Side-chain replacements in a nanobody against a fungal PH domain-containing protein

The target, a PH domain-containing protein from Sordariomycetes, possibly one domain of it: MMKPLYNAFIRTHHITSRKKVQRLRHAAQVLQVDFVMLRFGGAPGLMYVESQSEEAVAEWVAAVHSLRYKDYRCLRKPSPVQAAEFGAQADANIAVERLGDGFHEIYSVAEFGKQIDLRGLRDWWQKAMGYKSE

The starting nanobody: QVQLVESGGRLVQTGGSLRLSCAASGDTSRIYEVGWFRQAPGKEREFVAAINGAGDSKYYADSVAGRFTISRDNAKNTVALQMNSLKPEDTAIYYCAARSPSSSSARLVYWGQGTQVTVSS

The predicted pose of the binder on its target:
Amino acid sequence: MMKPLYNAFIRTHHITSRKKVQRLRHAAQVLQVDFVMLRFGGAPGLMYVESQSEEAVAEWVAAVHSLRYKDYRCLRKPSPVQAAEFGAQADANIAVERLGDGFHEIYSVAEFGKQIDLRGLRDWWQKAMGYKSE
Amino acid sequence: QVQLVESGGRLVQTGGSLRLSCAASGDTSRIYEVGWFRQAPGKEREFVAAINGAGDSKYYADSVAGRFTISRDNAKNTVALQMNSLKPEDTAIYYCAARSPSSSSARLVYWGQGTQVTVSS
């Protein structure tokens, strides 16, 4: 029985508050969110969340919004992960490079984008970031 | 562990139609996308179509767009590929593949063993 996977993508001006990040880590634990990564540091702030629970994704995104990050935009609202060309990416080396479930801090836009690409979501992300037309 | 089994491949005339099915078993709770690939003799395996777990998003290779339709059968936990207006160039072994999200698992994609489709002139 195959289940949907849900995701969302948020941009802020920056992510530099350790207290806010710890609140979001705690929220992910309480809500049983499968995966979060955020790009810690100066502009831009980026956050990606995924879970097989749509409600968990939506509630975690609401938690981010409630923390009042500067220039908050939910660029991709909670929704089922879009189908995409996913290629023959069964290479074991690619599998070990992909971040596993949990809560992750990342420190560059390039690394964040790499993790999105490893999920097969390059087009989705490029459109959300404005690198590519909708 | 997930097992995928394709069925429905057979010989069909040019212009005909065929429906392939992919059945998933084992720990399917983390599969969020299923796709079809094909491989003709002497060629590299190529993407054909994908459908997300919700069934509301589909993606097709240009070579099959408008002729093939991917769908889910929720009652049977299967994914189907309806192939219409078949051409000799569609002759290949068709493989079902499934994506799992990032987990403690080392594998991103599970593969079936394939089903042969042959389109005669």

The site consists mostly of loops: the target's N-terminus (Met1 to Leu5), Gln52, the stretch from Pro80 to Phe86, and a patch around Arg98 and Arg119. Numbering runs sequentially along each chain, without an antibody numbering scheme. The structures are models, so every effect on binding described here is a prediction rather than a measurement. Each variant is made from and compared with the parent sequence, the best design up to that point.

1. What do Ile31Val in CDR1 and Gly53Ala in CDR2 do together? Predicted affinity falls sharply. In the parent, Ile31 rests on target Met2 and shares a backbone hydrogen bond with target Lys3, while Gly53 grazes target Lys3 and Pro4. The variant has no reliable binding pose, which these small changes do not readily explain.

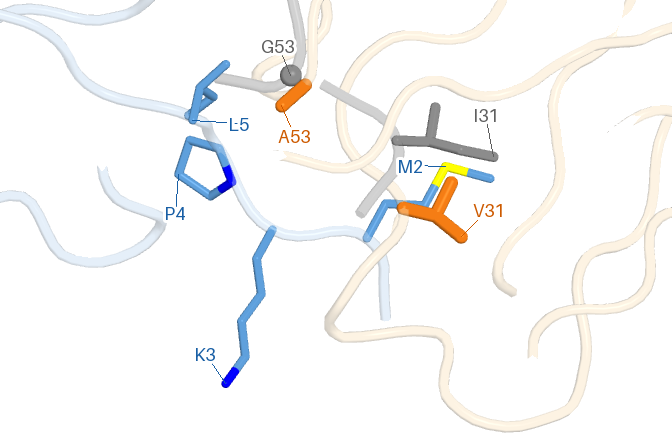
Ile31Val and Gly53Ala beside target Met2, Lys3, Pro4 and Leu5, with old side chains in gray, new ones in orange and target residues in blue. Only one of the repeated predictions is pictured each time, with dashes for its possible hydrogen bonds; the description keeps to bonds found in a majority of the models.

2. How does the binder take Tyr32Phe in CDR1 with Val109Met in CDR3? The pair is computed to be strongly unfavorable. Tyr32 ordinarily lies against target Leu5, and Val109 against target Phe86, but the variant finds no convincing placement. Either the lost hydroxyl or the longer methionine could be responsible.

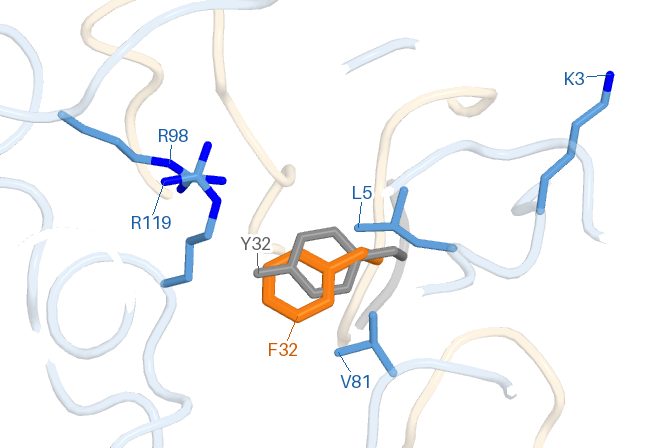
Tyr32Phe, overlaid on the parent's pose, near target Leu5 and Val81.

3. What follows from combining Gly53Ala with Ala106Ile in CDR3? This is predicted to improve binding. Where glycine made only glancing contact, Ala53 fits against target Met2, Lys3 and Pro4, suggesting that its methyl group fills a small gap. Ala106 brushed target Ala95, and Ile106 has no consistent contact. The contacts point to Ala53, although the pairing prevents firm credit. Both replacements enter the parent sequence.

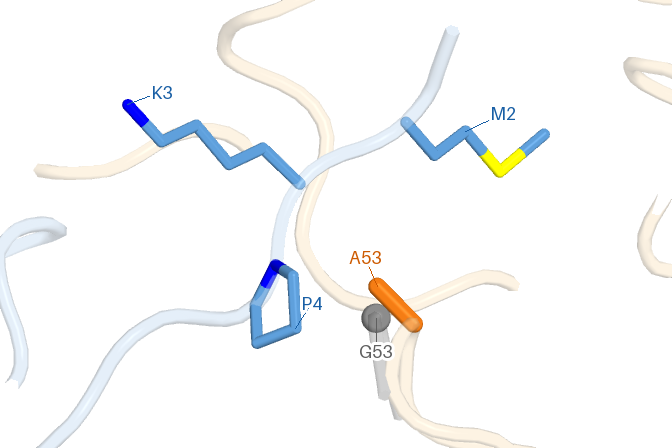
Gly53Ala next to target Met2, Lys3 and Pro4.

4. What happens with Tyr32Leu and, in CDR2, Tyr59Leu? They are expected to reduce affinity greatly. Tyr32 now covers target Pro4 and Leu5, while Tyr59 lies along target Ala83, Ala84 and Glu85. With leucines, no dependable pose emerges, perhaps because a branched side chain cannot match a ring's broad, flat surface.

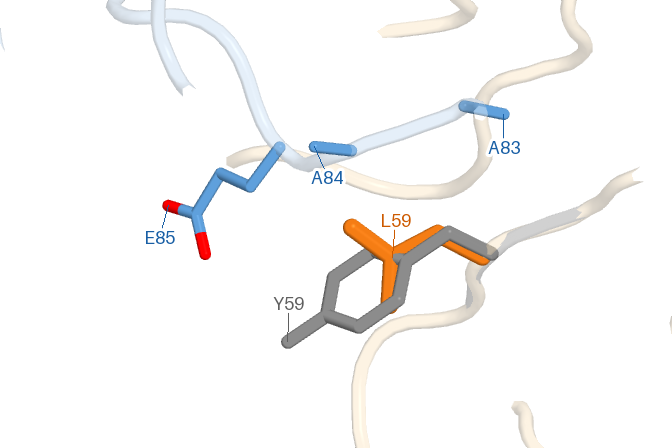
Tyr59Leu, superimposed on the parent's pose, beside target Ala83, Ala84 and Glu85.

5. How do the CDR3 replacements Arg99Leu and Ser103Val fare? They are predicted to be very harmful, leaving the binder's position uncertain. Arg99 leans on target Phe86 and hydrogen-bonds to the backbone of target Arg119, while Ser103 just reaches target Asp101. Leucine removes a positive charge near target Arg98, but it cannot donate that hydrogen bond, which may matter more.

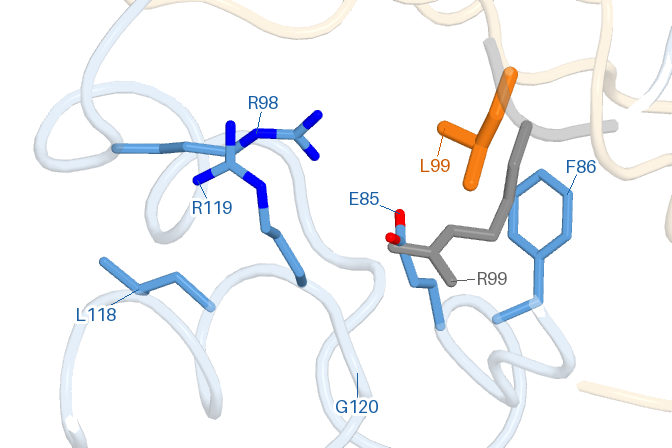
Arg99Leu among target Phe86, Arg98 and Arg119.

6. What is the effect of Tyr32Arg and Gly35Tyr, both in CDR1? Predicted affinity drops steeply, and no credible complex forms. Arginine brings charge to the nonpolar contact Tyr32 makes with target Pro4 and Leu5. Gly35 sits at the edge of target Phe86, where a tyrosine may lack room.

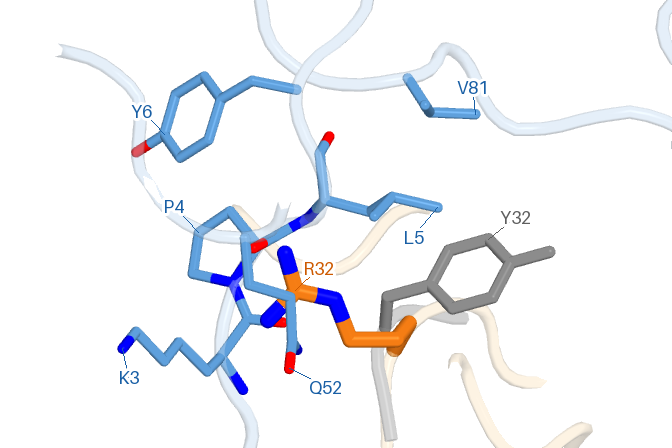
Tyr32Arg, laid onto the parent's pose, near target Lys3, Pro4 and Leu5.

7. What about Glu33Tyr in CDR1 with Lys58Arg in CDR2? The combination is predicted to impair binding severely. Glu33 hydrogen-bonds to the backbone of target Ala84 and touches target Phe86, whereas Lys58 only skims target Ala83. The variant has no settled pose. Glu33Tyr is the likelier cause, since a bulky ring would struggle to reproduce the carboxylate's hydrogen bond.

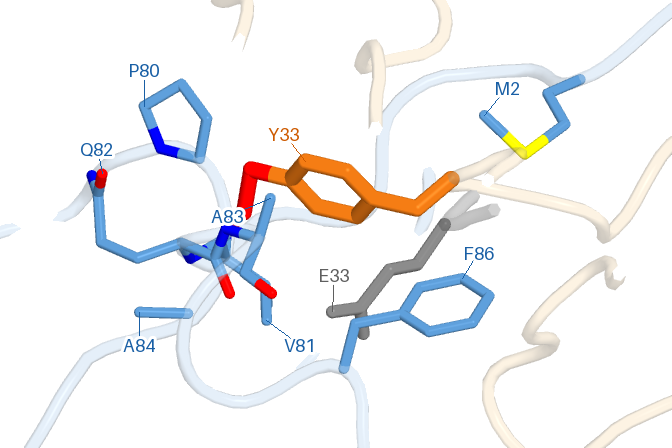
Glu33Tyr beside target Ala83, Ala84 and Phe86.

8. Where do Tyr32Gln and the CDR2 replacement Ile51Leu lead? Their effect is computed to be highly unfavorable, with no trustworthy pose. Ile51 has only marginal contact with target Ala83, though its shape could support the loop. Flexible, polar glutamine is plausibly a poor substitute for the ring on target Pro4 and Leu5.

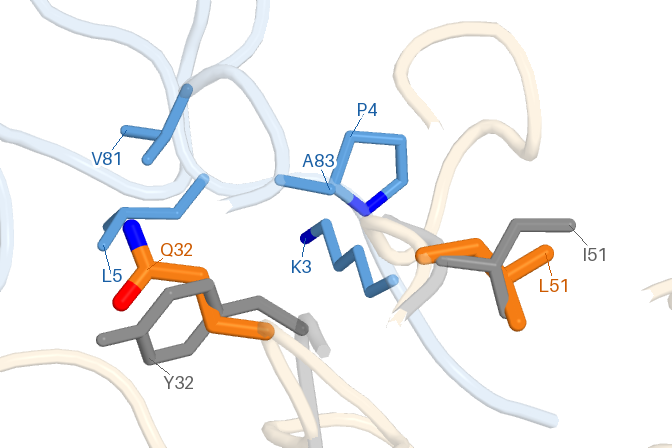
Tyr32Gln and Ile51Leu, overlaid on the parent's pose, with target Pro4, Leu5 and Ala83.

9. What comes of Thr28Trp in CDR1 and Ala54Met in CDR2? A large fall in affinity is predicted. Thr28 hydrogen-bonds to the backbone of target Met1, and Ala54 nestles against target Pro4 and Pro80. The variant cannot be placed with confidence. Tryptophan gives up the threonine hydroxyl, and methionine may be too large for the space by the prolines.

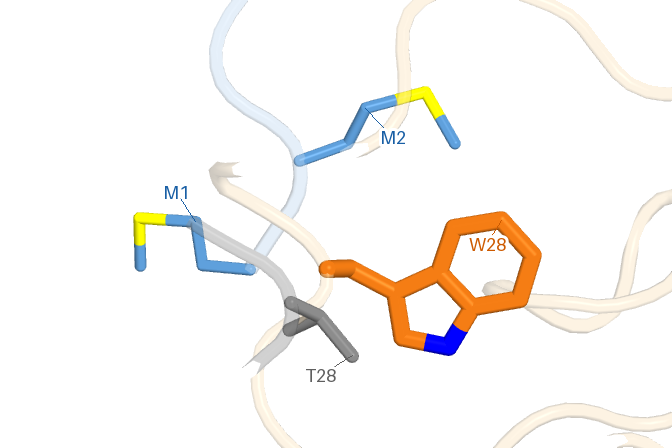
Thr28Trp next to target Met1 and Met2.

10. How does Tyr32Leu perform alongside Ser102Asp in CDR3? The pair is expected to reduce affinity substantially and yields no reliable pose. The ring on target Pro4 and Leu5 is again removed. Ser102 lightly touches target residues Arg98 to Asp101, plus Arg119, so an aspartate would meet a like charge as well as opposite ones.

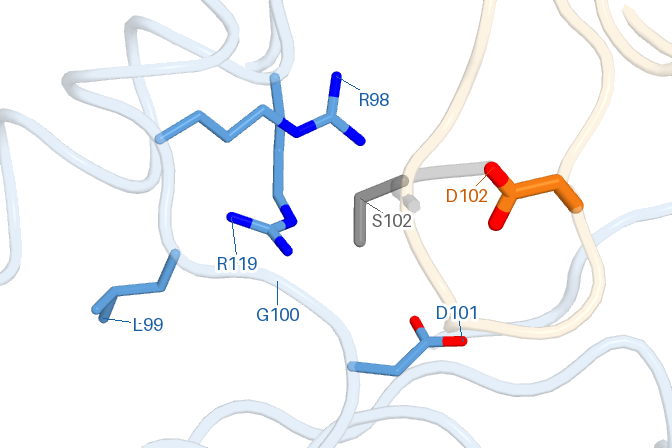
Ser102Asp, superimposed on the parent's pose, near target Arg98, Asp101 and Arg119.

11. What results from Tyr32Ile with Pro101Ser in CDR3? Predicted affinity falls a long way. Ile32 keeps the contact with target Leu5 but loses Pro4. Pro101 lay against target Leu5 and Gln52, whereas Ser101 merely grazes target Leu5 and Arg98. Binder Glu33 gains contact with target Ala83, but binder Ile31 loses its backbone bond to target Lys3, suggesting a looser hold on the N-terminus.

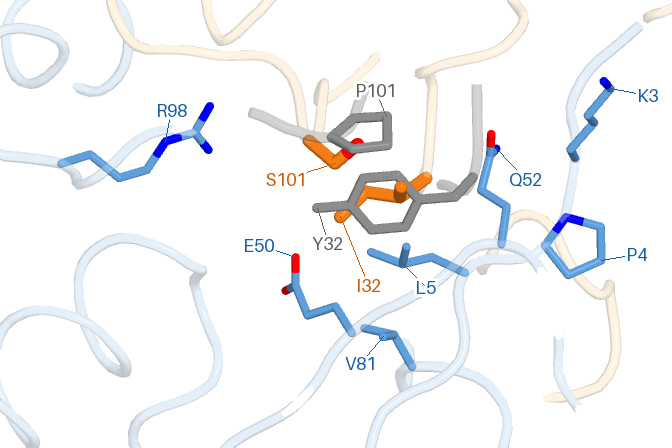
Tyr32Ile and Pro101Ser around target Pro4, Leu5, Gln52 and Arg98.

12. How does the binder respond to Glu33Arg and Ser102Glu? These are predicted to be seriously harmful, and the pose becomes uncertain. Unlike glutamate, an arginine side chain cannot accept a hydrogen bond from the backbone of target Ala84. Glu102 also puts an acid where serine brushed the mixed charges of target Arg98, Asp101 and Arg119.

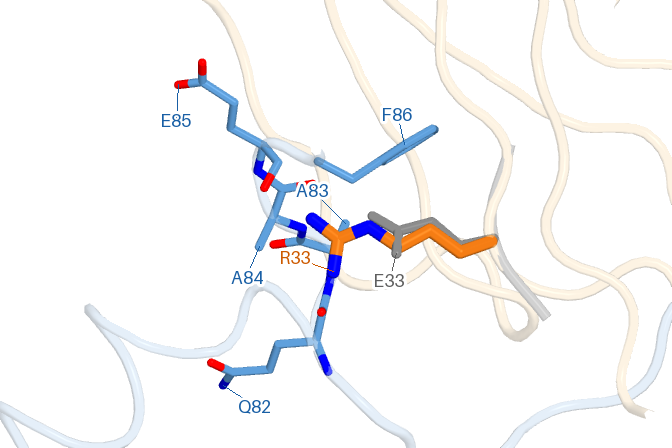
Glu33Arg, laid onto the parent's pose, beside target Ala83, Ala84 and Phe86.

13. What does Pro101Ser do when paired with Ser103Lys? This variant is expected to enhance affinity. Ser101 retains proline's contact with target Leu5, though not with Gln52. Lys103 settles against target Asp101, which serine hardly reached, and forms a backbone-to-backbone hydrogen bond with it. Elsewhere in the binder, Arg30 gains a salt bridge to target Asp101, Tyr32 reaches target Val81, Glu33 meets target Ala83, and Arg99 is no longer close to the like charge of target Arg98. Removing proline may let CDR3 adjust while lysine suits the acidic neighbor, but their shares cannot be separated. The result also suggests that Tyr32Ile was the main liability in variant 11. Both replacements join the parent sequence.

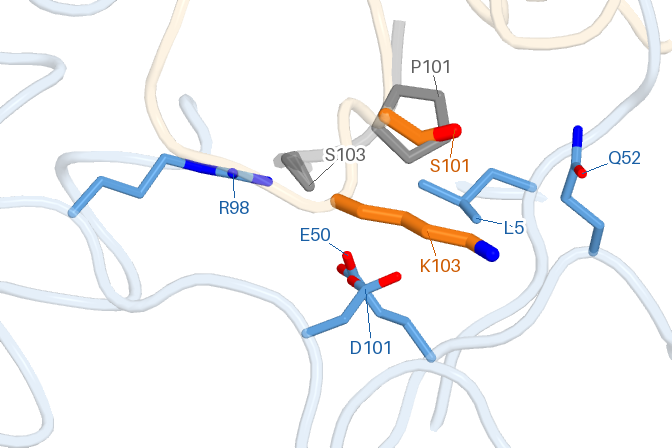
Pro101Ser and Ser103Lys with target Leu5, Gln52, Arg98 and Asp101.

14. What changes with Ile31Val and the CDR3 replacement Ser100Val? The pair is predicted to be harmless, with no clear gain, so the parent sequence stands. Val31 preserves isoleucine's contact with target Met2 and its backbone bond to target Lys3. Neither residue at binder position 100 engages the target steadily. Binder Lys103 loses its contacts with target Asp101, and binder Glu33 its contact with target Ala83, at no evident cost. Val31 and Ala53 coexist here, so the contacts still leave variant 1 unexplained.

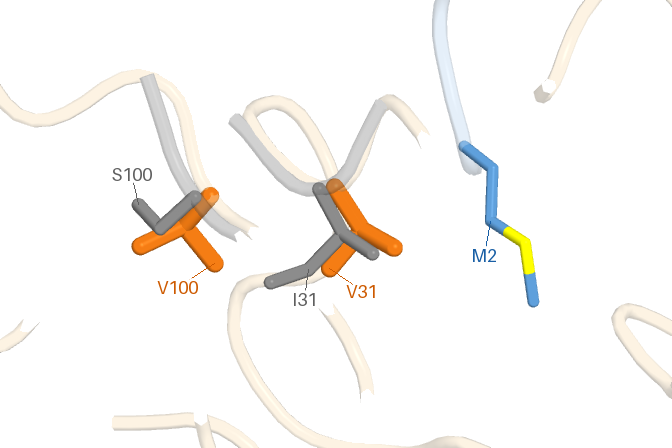
Ile31Val and Ser100Val, shown with target Met2.

15. What is the outcome of Ser57Tyr in CDR2 with Ser105Leu in CDR3? They are predicted to impair binding heavily, and no convincing pose remains. Ser57 sits against target Gln82 and Ala83 and hydrogen-bonds to the latter's backbone, while Ser105 has no regular contact. Tyrosine holds its hydroxyl much farther out, probably too far to keep that bond.

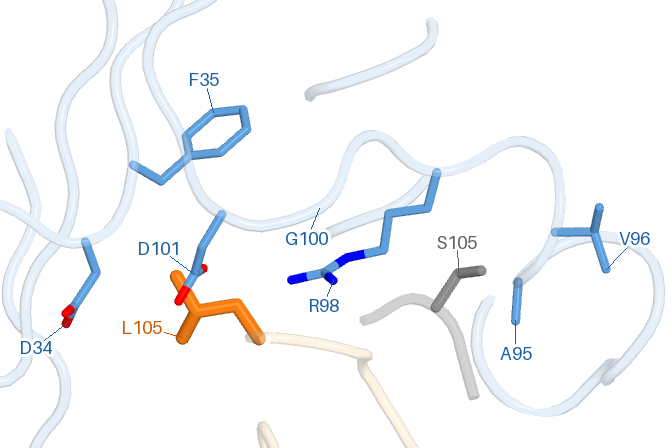
Ser105Leu, overlaid on the parent's pose, near target Ala95, Val96 and Arg98.

16. How do Ser29Trp in CDR1 and Ala54Phe fare? The pair is computed to be markedly unfavorable. Trp29 keeps serine's backbone hydrogen bond to target Gln52 and adds packing against target Lys3 and Gln52. Phe54 touches target Pro4 and Pro80, as alanine did, and binder Asn77 gains a bond to the backbone of target Met1. However, the binder's Arg30 loses its salt bridge to target Asp101, its Glu33 leaves target Ala83, and its Ser101 leaves target Leu5. The rings may shift the binder enough to outweigh their local gains.

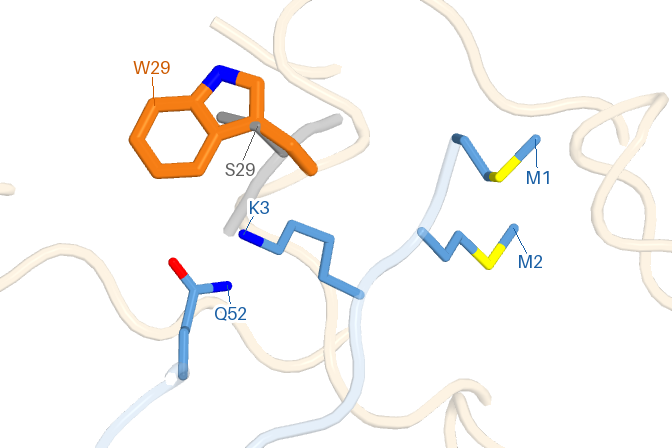
Ser29Trp beside target Met1, Lys3 and Gln52.

The best design overall is variant 13, carrying Gly53Ala, Pro101Ser, Ser103Lys and Ala106Ile. It is predicted to bind far better than the starting nanobody, with moderate confidence in the modeled interface.

Its sequence: QVQLVESGGRLVQTGGSLRLSCAASGDTSRIYEVGWFRQAPGKEREFVAAINAAGDSKYYADSVAGRFTISRDNAKNTVALQMNSLKPEDTAIYYCAARSSSKSSIRLVYWGQGTQVTVSS

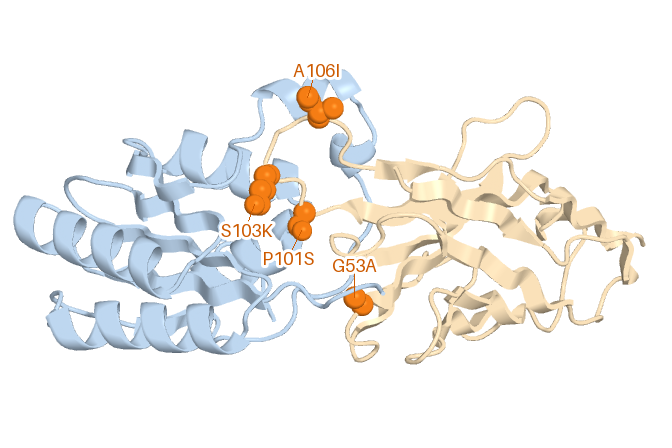
The final complex, with the target in pale blue, the binder in pale orange and side chains that differ from the start as orange spheres.

The predictions favor a binder that fits closely against the target's loops and bonds to their exposed backbone. Because every variant carries two replacements, preferences at single positions are inferences. At the target's N-terminus, they favor binder Thr28 for hydrogen bonding, isoleucine or valine at 31, tyrosine at 32, and small alanines at 53 and 54. Along target Pro80 to Phe86, binder Glu33, Asn52 and Ser57 supply hydrogen bonds and Tyr59 a flat surface. Binder Phe37, Ala97, Arg99 and Val109 gather around target Phe86, with Arg99 also bonding to the backbone of target Arg119. Near target Asp101, the favored arrangement has basic binder residues, Arg30 and Lys103, together with serine at binder position 101.

The predictions argue against replacing binder Tyr32, even with phenylalanine, and against giving up the hydrogen-bonding side chains of Glu33, Ser57 or Arg99. Bulky residues at binder positions 28, 29, 35 and 54, and acids at 102, appear only in variants predicted to bind much more weakly.